Minibinder design against a CENP-V/GFA domain-containing protein

The target is a CENP-V/GFA domain-containing protein, possibly a single domain of a longer chain. Its sequence is: MMTFRGSCLCGEVAFEVDGPFDKFLNCHCSRCRKASGTAHSCEVVVKADALRWLQGEDLVTRFDLPRARSFATAFCNRCGSPLPHLTRSGREAIIPAGGFDQPLGAAPDRHVHWATRADWYVHGERLLIED

The starting design is an 88-residue minibinder: GAAALLEQFSEDEIEDMIDLLLSLLDGDEEDSAVYSVNAVDGLRAFAAAMGFSSDRRRLSAAEKREMIRVLRRELRRQRRRRRRRRRQ

Predicted structure:
Amino acid sequence: MMTFRGSCLCGEVAFEVDGPFDKFLNCHCSRCRKASGTAHSCEVVVKADALRWLQGEDLVTRFDLPRARSFATAFCNRCGSPLPHLTRSGREAIIPAGGFDQPLGAAPDRHVHWATRADWYVHGERLLIED
Amino acid sequence: GAAALLEQFSEDEIEDMIDLLLSLLDGDEEDSAVYSVNAVDGLRAFAAAMGFSSDRRRLSAAEKREMIRVLRRELRRQRRRRRRRRRQ
Repeated sequence: MMTFRGSCLCGEVAFEVDGPFDKFLNCHCSRCRKASGTAHSCEVVVKADALRWLQGEDLVTRFDLPRARSFATAFCNRCGSPLPHLTRSGREAIIPAGGFDQPLGAAPDRHVHWATRADWYVHGERLLIED
Repeated sequence: GAAALLEQFSEDEIEDMIDLLLSLLDGDEEDSAVYSVNAVDGLRAFAAAMGFSSDRRRLSAAEKREMIRVLRRELRRQRRRRRRRRRQ
């Protein structure tokens, strides 16, 4: 069993996640675009008991979108970084992959809500690469 | 059949499929966020097993309501079985 650490930008919140991951995916829905501030979220899904807070859990703010039955976000209330949240059922944890502080040895295997992707999203390797 | 397929899903997955269908009936196509990925895949298979379109965007309101009814029946059945096992 491998364990992966993550944190928010300011470092005040830290968490730990046990692998292997149940899902690892990119979501292109408009809510995920707004919550992430980019073309898609990139999220790991695990059982709730695979997530542990190492510090700063009291700085985590959860937002349940009022008009949605399911959609939620969580973030550090000091720096705004997206952070893990439990599904409303409490059975799974959804982890923004950009918060991990170490290599994962895994990658997303699917895009979801592809039909609502941003018109400016570039799929493939057509972008210039600069160091 | 449809009933046999539903036995492969956990209570959580059935609840997630119900929530997805309710969101679609409300006109909220984006409430099927990342935690419902299994619900989207499960819904596709379940719709096909009922003889409906596997494209959730082409399901009629009547078809969605019928799917919810069947899912709720299965959820109640699973919960009864779980409660009986706990008492034994």

The site combines target strands (K23, L25, E43, V45, E92, I94, R110, V112), helical S30 and R31, and loops carrying R67 to F71, T87, R91 and H113. Many of these residues are basic, and several are hydrophobic. The binder faces them with helix 2, helix 3 and the loop between. All structures and binding effects here are computed estimates, and only experiment could confirm them. Mutations are always in the binder, and each mutant is compared with the template, the best design up to that point.

E29D/D31N/V34D is predicted to bind worse than the starting design. In the template, loop residue D31 forms a salt bridge with target R31 and hydrogen bonds to the target backbone at R69, S70 and F71. Binder V34 rests against target L25 and C27, while E29 only grazes target H113. The mutant has no reliable pose, but neutralizing D31 and putting a charge on a nonpolar contact are both plausible costs.

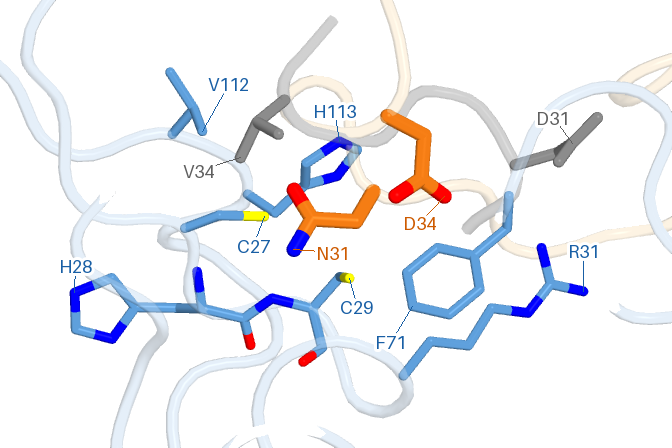
V34D and D31N laid onto the template's pose near target C27, R31 and F71, with old side chains gray, new ones orange and target residues blue. The close-ups each come from a single predicted structure, whose polar contacts are dashed; the text counts only contacts that most of the models share.

For S23Q/D41Y, predicted affinity decreases. Binder S23, on helix 2, has little contact with target R69, whereas D41, on helix 3, pairs with target R110. Tyrosine cannot supply that negative charge, which may explain the loss, although the model finds no dependable placement to check this against.

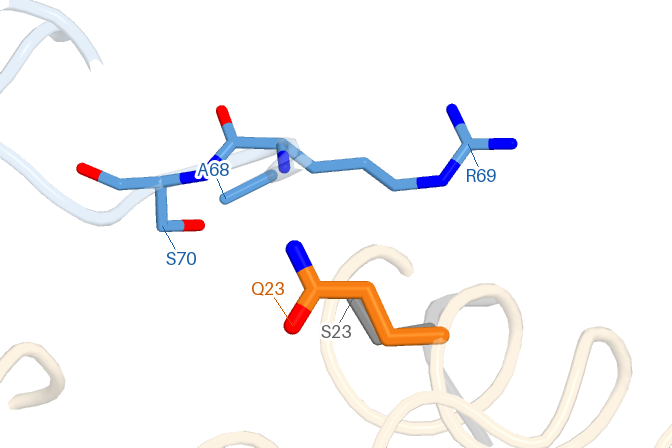
S23Q laid onto the template's pose beside target A68, R69 and S70.

A33T/D55N leaves predicted binding about the same. In the binder loop, A33 just reaches target H113, and the larger T33 lies against target C27, a contact that brings no evident gain. Position 55 has no lasting target contact with either side chain. The starting design remains the template.

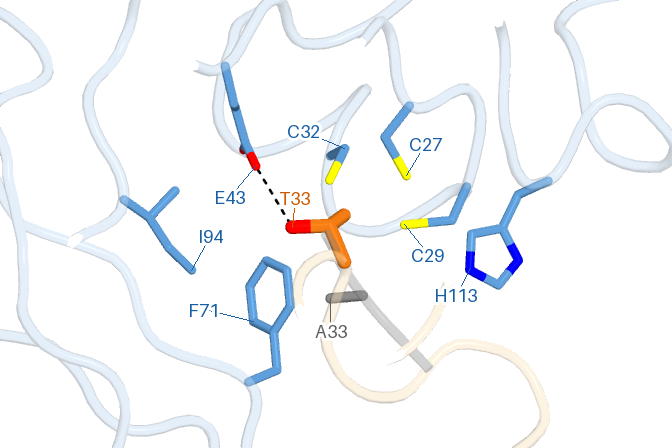
A33T with target C27, F71, I94 and H113.

D19Q/D26E/A33L/Y35S is expected to be a stronger binder and becomes the template. On helix 2, Q19 hydrogen bonds to target R69, which D19 hardly reached, and E26 keeps the salt bridge to that arginine. In the loop, L33 packs against target H113 more fully than alanine did. S35 gives up the tyrosine's packing on target S70, T87 and I94 and makes a backbone hydrogen bond to target K23. Binder E30 loses its packing on target S30 but still hydrogen bonds to it. Longer reach toward R69 and a reseated loop may both contribute; no mutation is tested alone.

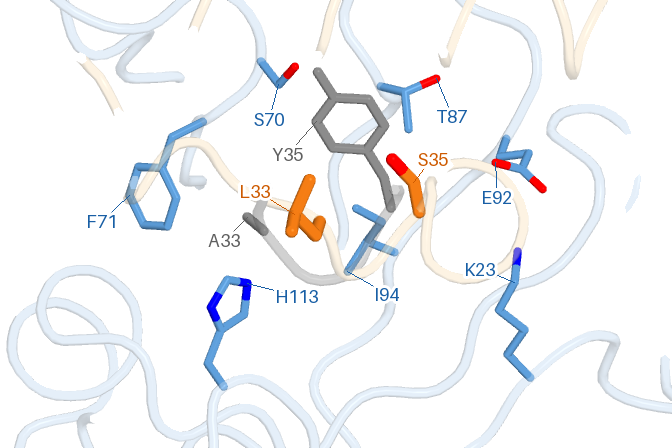
Y35S and A33L among target K23, S70, T87, I94 and H113.

The predicted effect of E30P/D31E/L33I is strongly negative. Proline cannot reproduce the side-chain hydrogen bond from binder E30 to target S30, and isoleucine changes the shape that meets target H113. E31 keeps its charge, but the extra methylene could push the carboxylate out of register with the target backbone from R69 to F71. With no trustworthy pose for the mutant, these remain inferences.

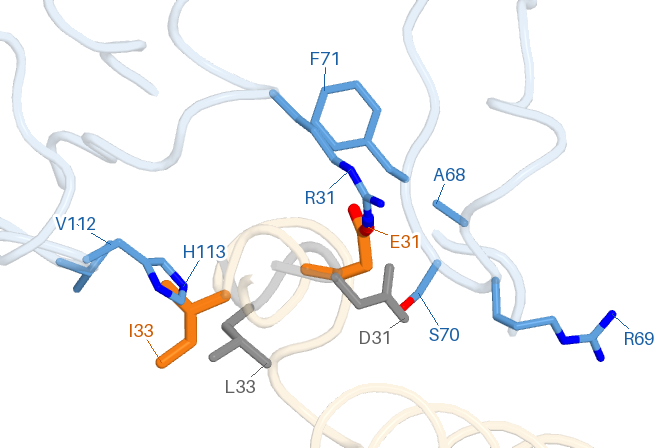
D31E and L33I near target R31, R69, S70, F71 and H113.

Q19M/E26D/V34P/S35R is predicted to bind much worse, and cannot be placed with confidence. Methionine removes the amide that bonds to target R69, and D26 shortens the acid paired with it. Proline replaces a valine that lies on target L25, C27, E43 and I94. Arginine at 35 brings positive charge to a position whose backbone bonds to target K23, so repulsion is possible. The individual effects cannot be separated.

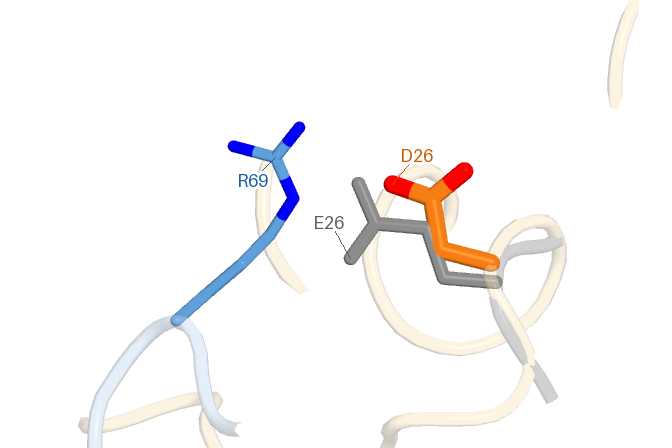
E26D laid onto the template's pose next to target R69.

With Q19W/E30T, predicted affinity decreases sharply. The mutations alter the binder's hydrogen-bond partners for target R69 and S30, and no convincing complex emerges. Tryptophan may be too bulky for the place of Q19, while threonine is shorter than glutamate and offers no charge to this basic surface.

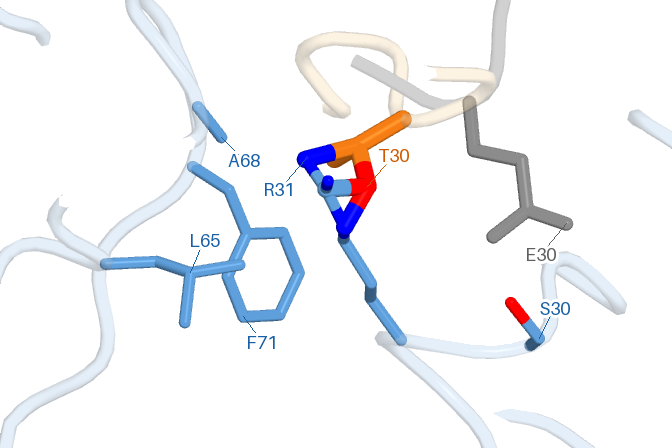
E30T near target S30, R31 and F71.

E15N/D31G is expected to be a far weaker binder. Binder E15 touches target R91 only lightly in this template, so D31G is the likelier cause. Glycine removes the carboxylate that engages target R31 and the R69 to F71 backbone, and it makes the loop more flexible. The mutant's pose is unresolved.

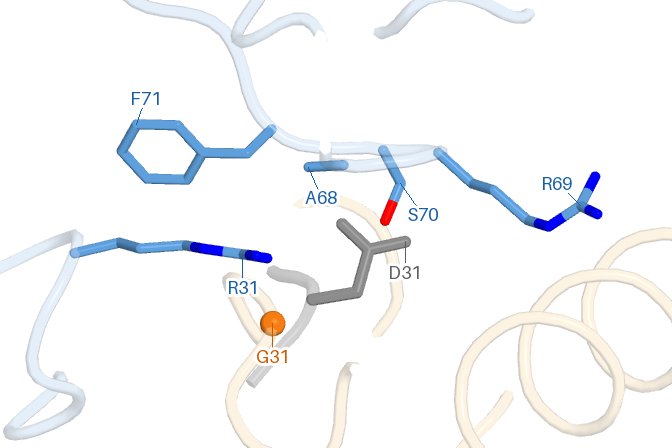
D31G with target R31, A68, R69, S70 and F71.

D16K/E30W has a large negative predicted effect. Binder D16, on helix 2, forms a salt bridge with target R91 in this template, and lysine would turn that attraction into repulsion. W30 substitutes a large ring for the acid that bonds to target S30. Either could account for the lack of a credible pose.

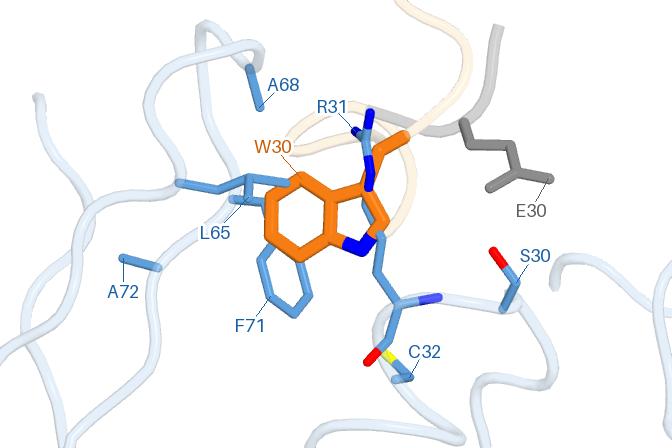
E30W laid onto the template's pose near target S30, R31 and F71.

S23D/E30W/R56N is also predicted to bind much worse. Binder S23 and R56 make only glancing contacts, with target R69 and H113 respectively, which points to E30W, though again no firm pose is available. Every mutant that replaces E30 has fared badly, suggesting that the glutamate matters, but each carries other mutations too.

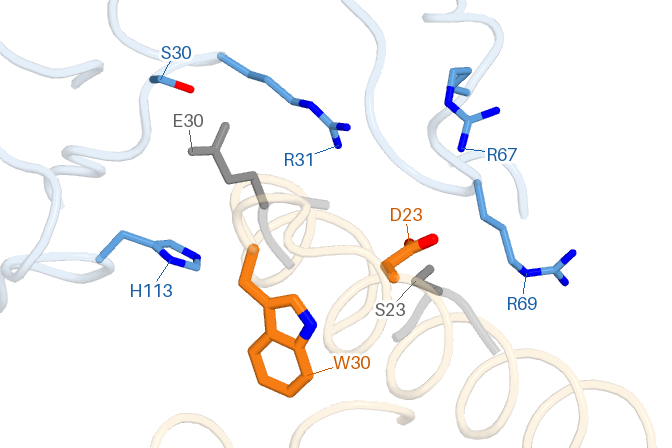
E30W and S23D with target S30, R31, R67 and R69.

For N38D/R72E, predicted affinity increases, and the mutant becomes the template. N38, on helix 3, scarcely contacts target K23, whereas the similarly sized D38 forms a salt bridge with it. That pair is the likeliest source of the gain. Position 72, on helix 4, has no persistent target contact, although making the binder more negative could also help against a basic site.

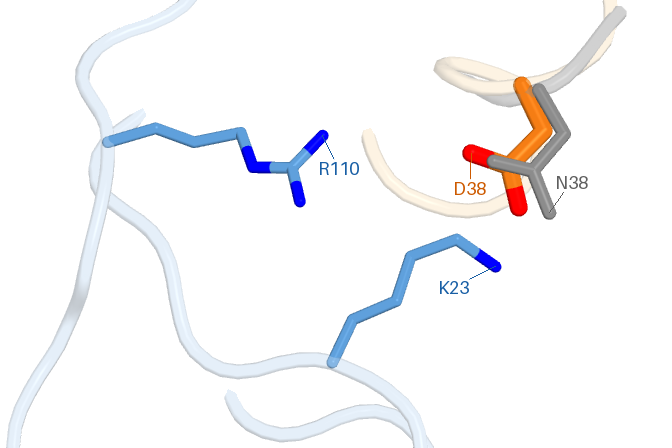
N38D near target K23 and R110.

D12N/S36M/R79K is predicted to bind better and is carried forward. On helix 2, N12 still packs against target R91 but exchanges the salt bridge for a hydrogen bond. In the loop, M36 brushes target S70, where serine had no steady partner, and position 79 on helix 4 stays out of the interface. These contacts do not clearly explain the gain.

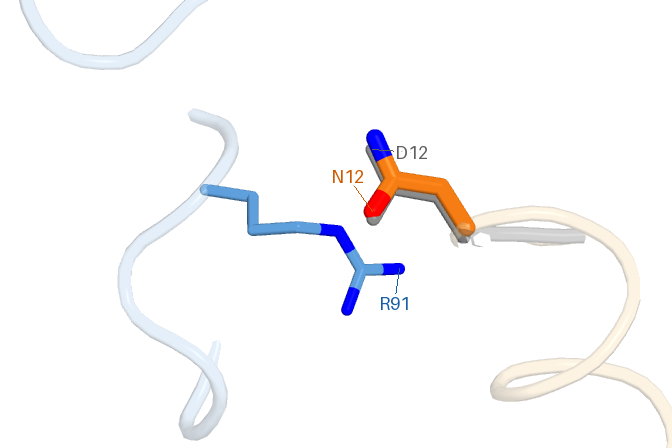
D12N beside target R91.

The predicted effect of V34P/M67L is positive, making it the new template. P34 retains the valine's contacts with target L25, E43 and I94 and loses those with C27 and V45. Neighboring binder S35 trades its backbone bond to target K23 for packing on target E92. Position 67, on helix 4, contacts the target in neither form. Proline may stiffen the loop in a shape that suits the site. If so, the poor prediction for Q19M/E26D/V34P/S35R probably reflects its other mutations or its different template.

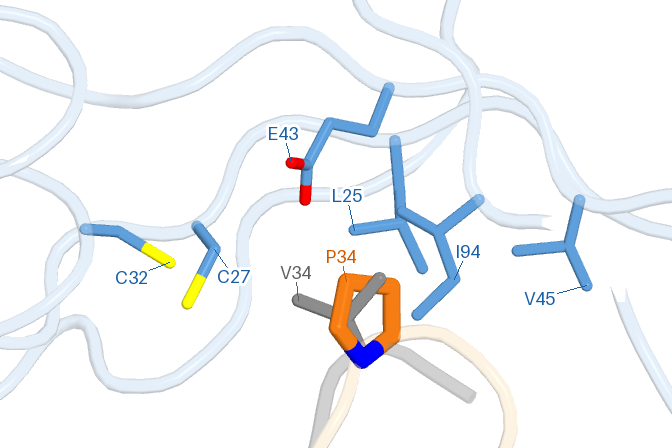
V34P among target L25, C27, E43, V45 and I94.

N12D/E26D/S35Y, which restores three starting residues, is expected to be a much weaker binder. D12 regains its salt bridge with target R91. Y35 leaves target E92 to pack on V45, T87 and I94, with a backbone bond to K23, and binder P34 picks up target C27. However, D26 keeps only the salt bridge to target R69, without the glutamate's packing. Binder Q19 also loses its bond to R69, and binder L33 loses target I94. The tyrosine may displace L33 while the grip on R69 loosens, outweighing the added contacts.

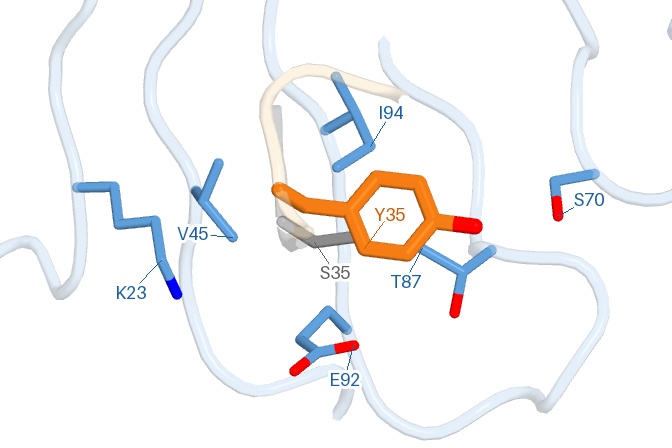
S35Y with target K23, V45, T87, E92 and I94.

A62E/R86E produces no clear change in predicted affinity, so the template stays. Both positions lie on helix 4 and have no stable target contact before or after mutation. Negative charge added away from the interface appears to do little by itself.

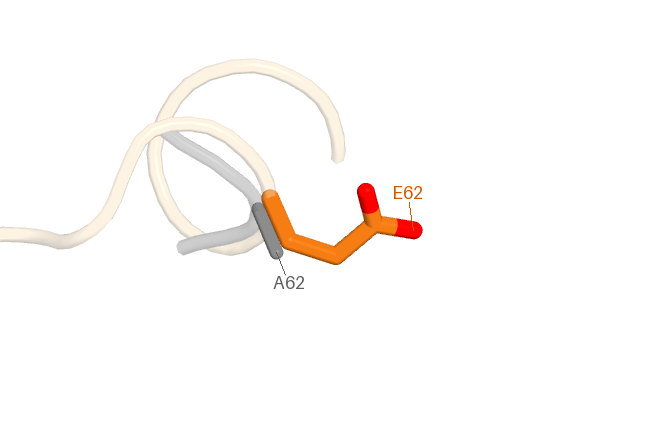
A62E, with no target residue close enough to be drawn.

L22R/R57A/V70L is predicted to bind about as well as the template and is not kept. On helix 2, R22 packs against target R69 as leucine did, perhaps through its aliphatic stem, and the nearby like charge carries no obvious penalty. Loop position 57 and helix 4 position 70 remain clear of the target.

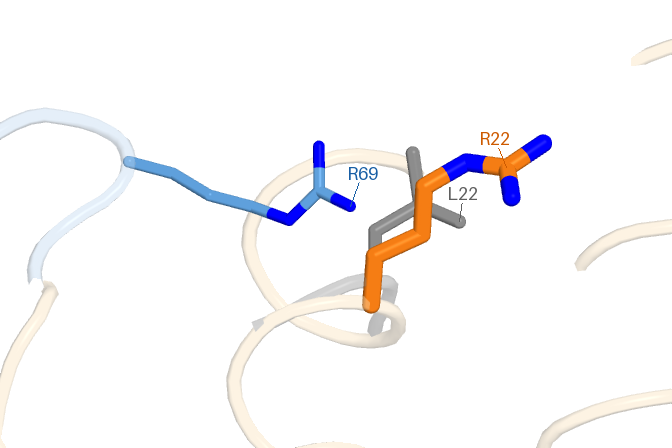
L22R next to target R69.

The best design overall is the V34P/M67L template, which differs from the start by D12N/D19Q/D26E/A33L/V34P/Y35S/S36M/N38D/M67L/R72E/R79K. It is predicted to bind far better than the starting design, and its interface is modelled with confidence. Its sequence is: GAAALLEQFSENEIEDMIQLLLSLLEGDEEDSLPSMVDAVDGLRAFAAAMGFSSDRRRLSAAEKRELIRVLERELRRQKRRRRRRRRQ

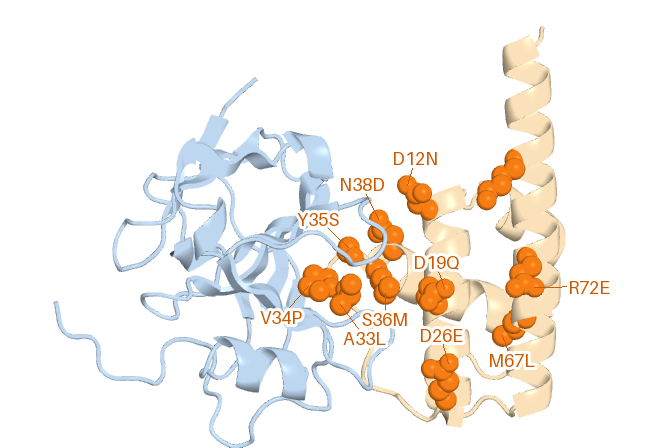
The whole final complex, with the target pale blue, the binder pale orange and side chains that differ from the start as orange spheres.

For this target, the predictions favor acidic and polar side chains around a compact hydrophobic contact. In the binder loop, D31 pairs with target R31 and bonds to the R69 to F71 backbone, supported by D28 at target R31 and E30 at target S30. Binder L33 covers target S70, F71, T87 and I94, and P34 lies on target L25, E43 and I94, with a small serine preferred at 35. On helix 2, Q19, L22 and E26 surround target R69, while N12, E15 and D16 meet target R91. On helix 3, V37 packs against target K23, L25 and R110, and the acids D38 and D41 pair with K23 and R110 respectively.

The predictions argue against replacing binder E30 or D31, even conservatively in the case of D31, and against losing the acid at 16 or 41. They also disfavor shortening E26, putting large hydrophobic residues at 19, charging position 34 and restoring bulk at 35 beside L33 and P34. All of these preferences come from combined mutations, so they are firmer for regions than for single residues. Position 22 tolerates arginine, and extra charge on helix 4 offers no clear predicted benefit on its own.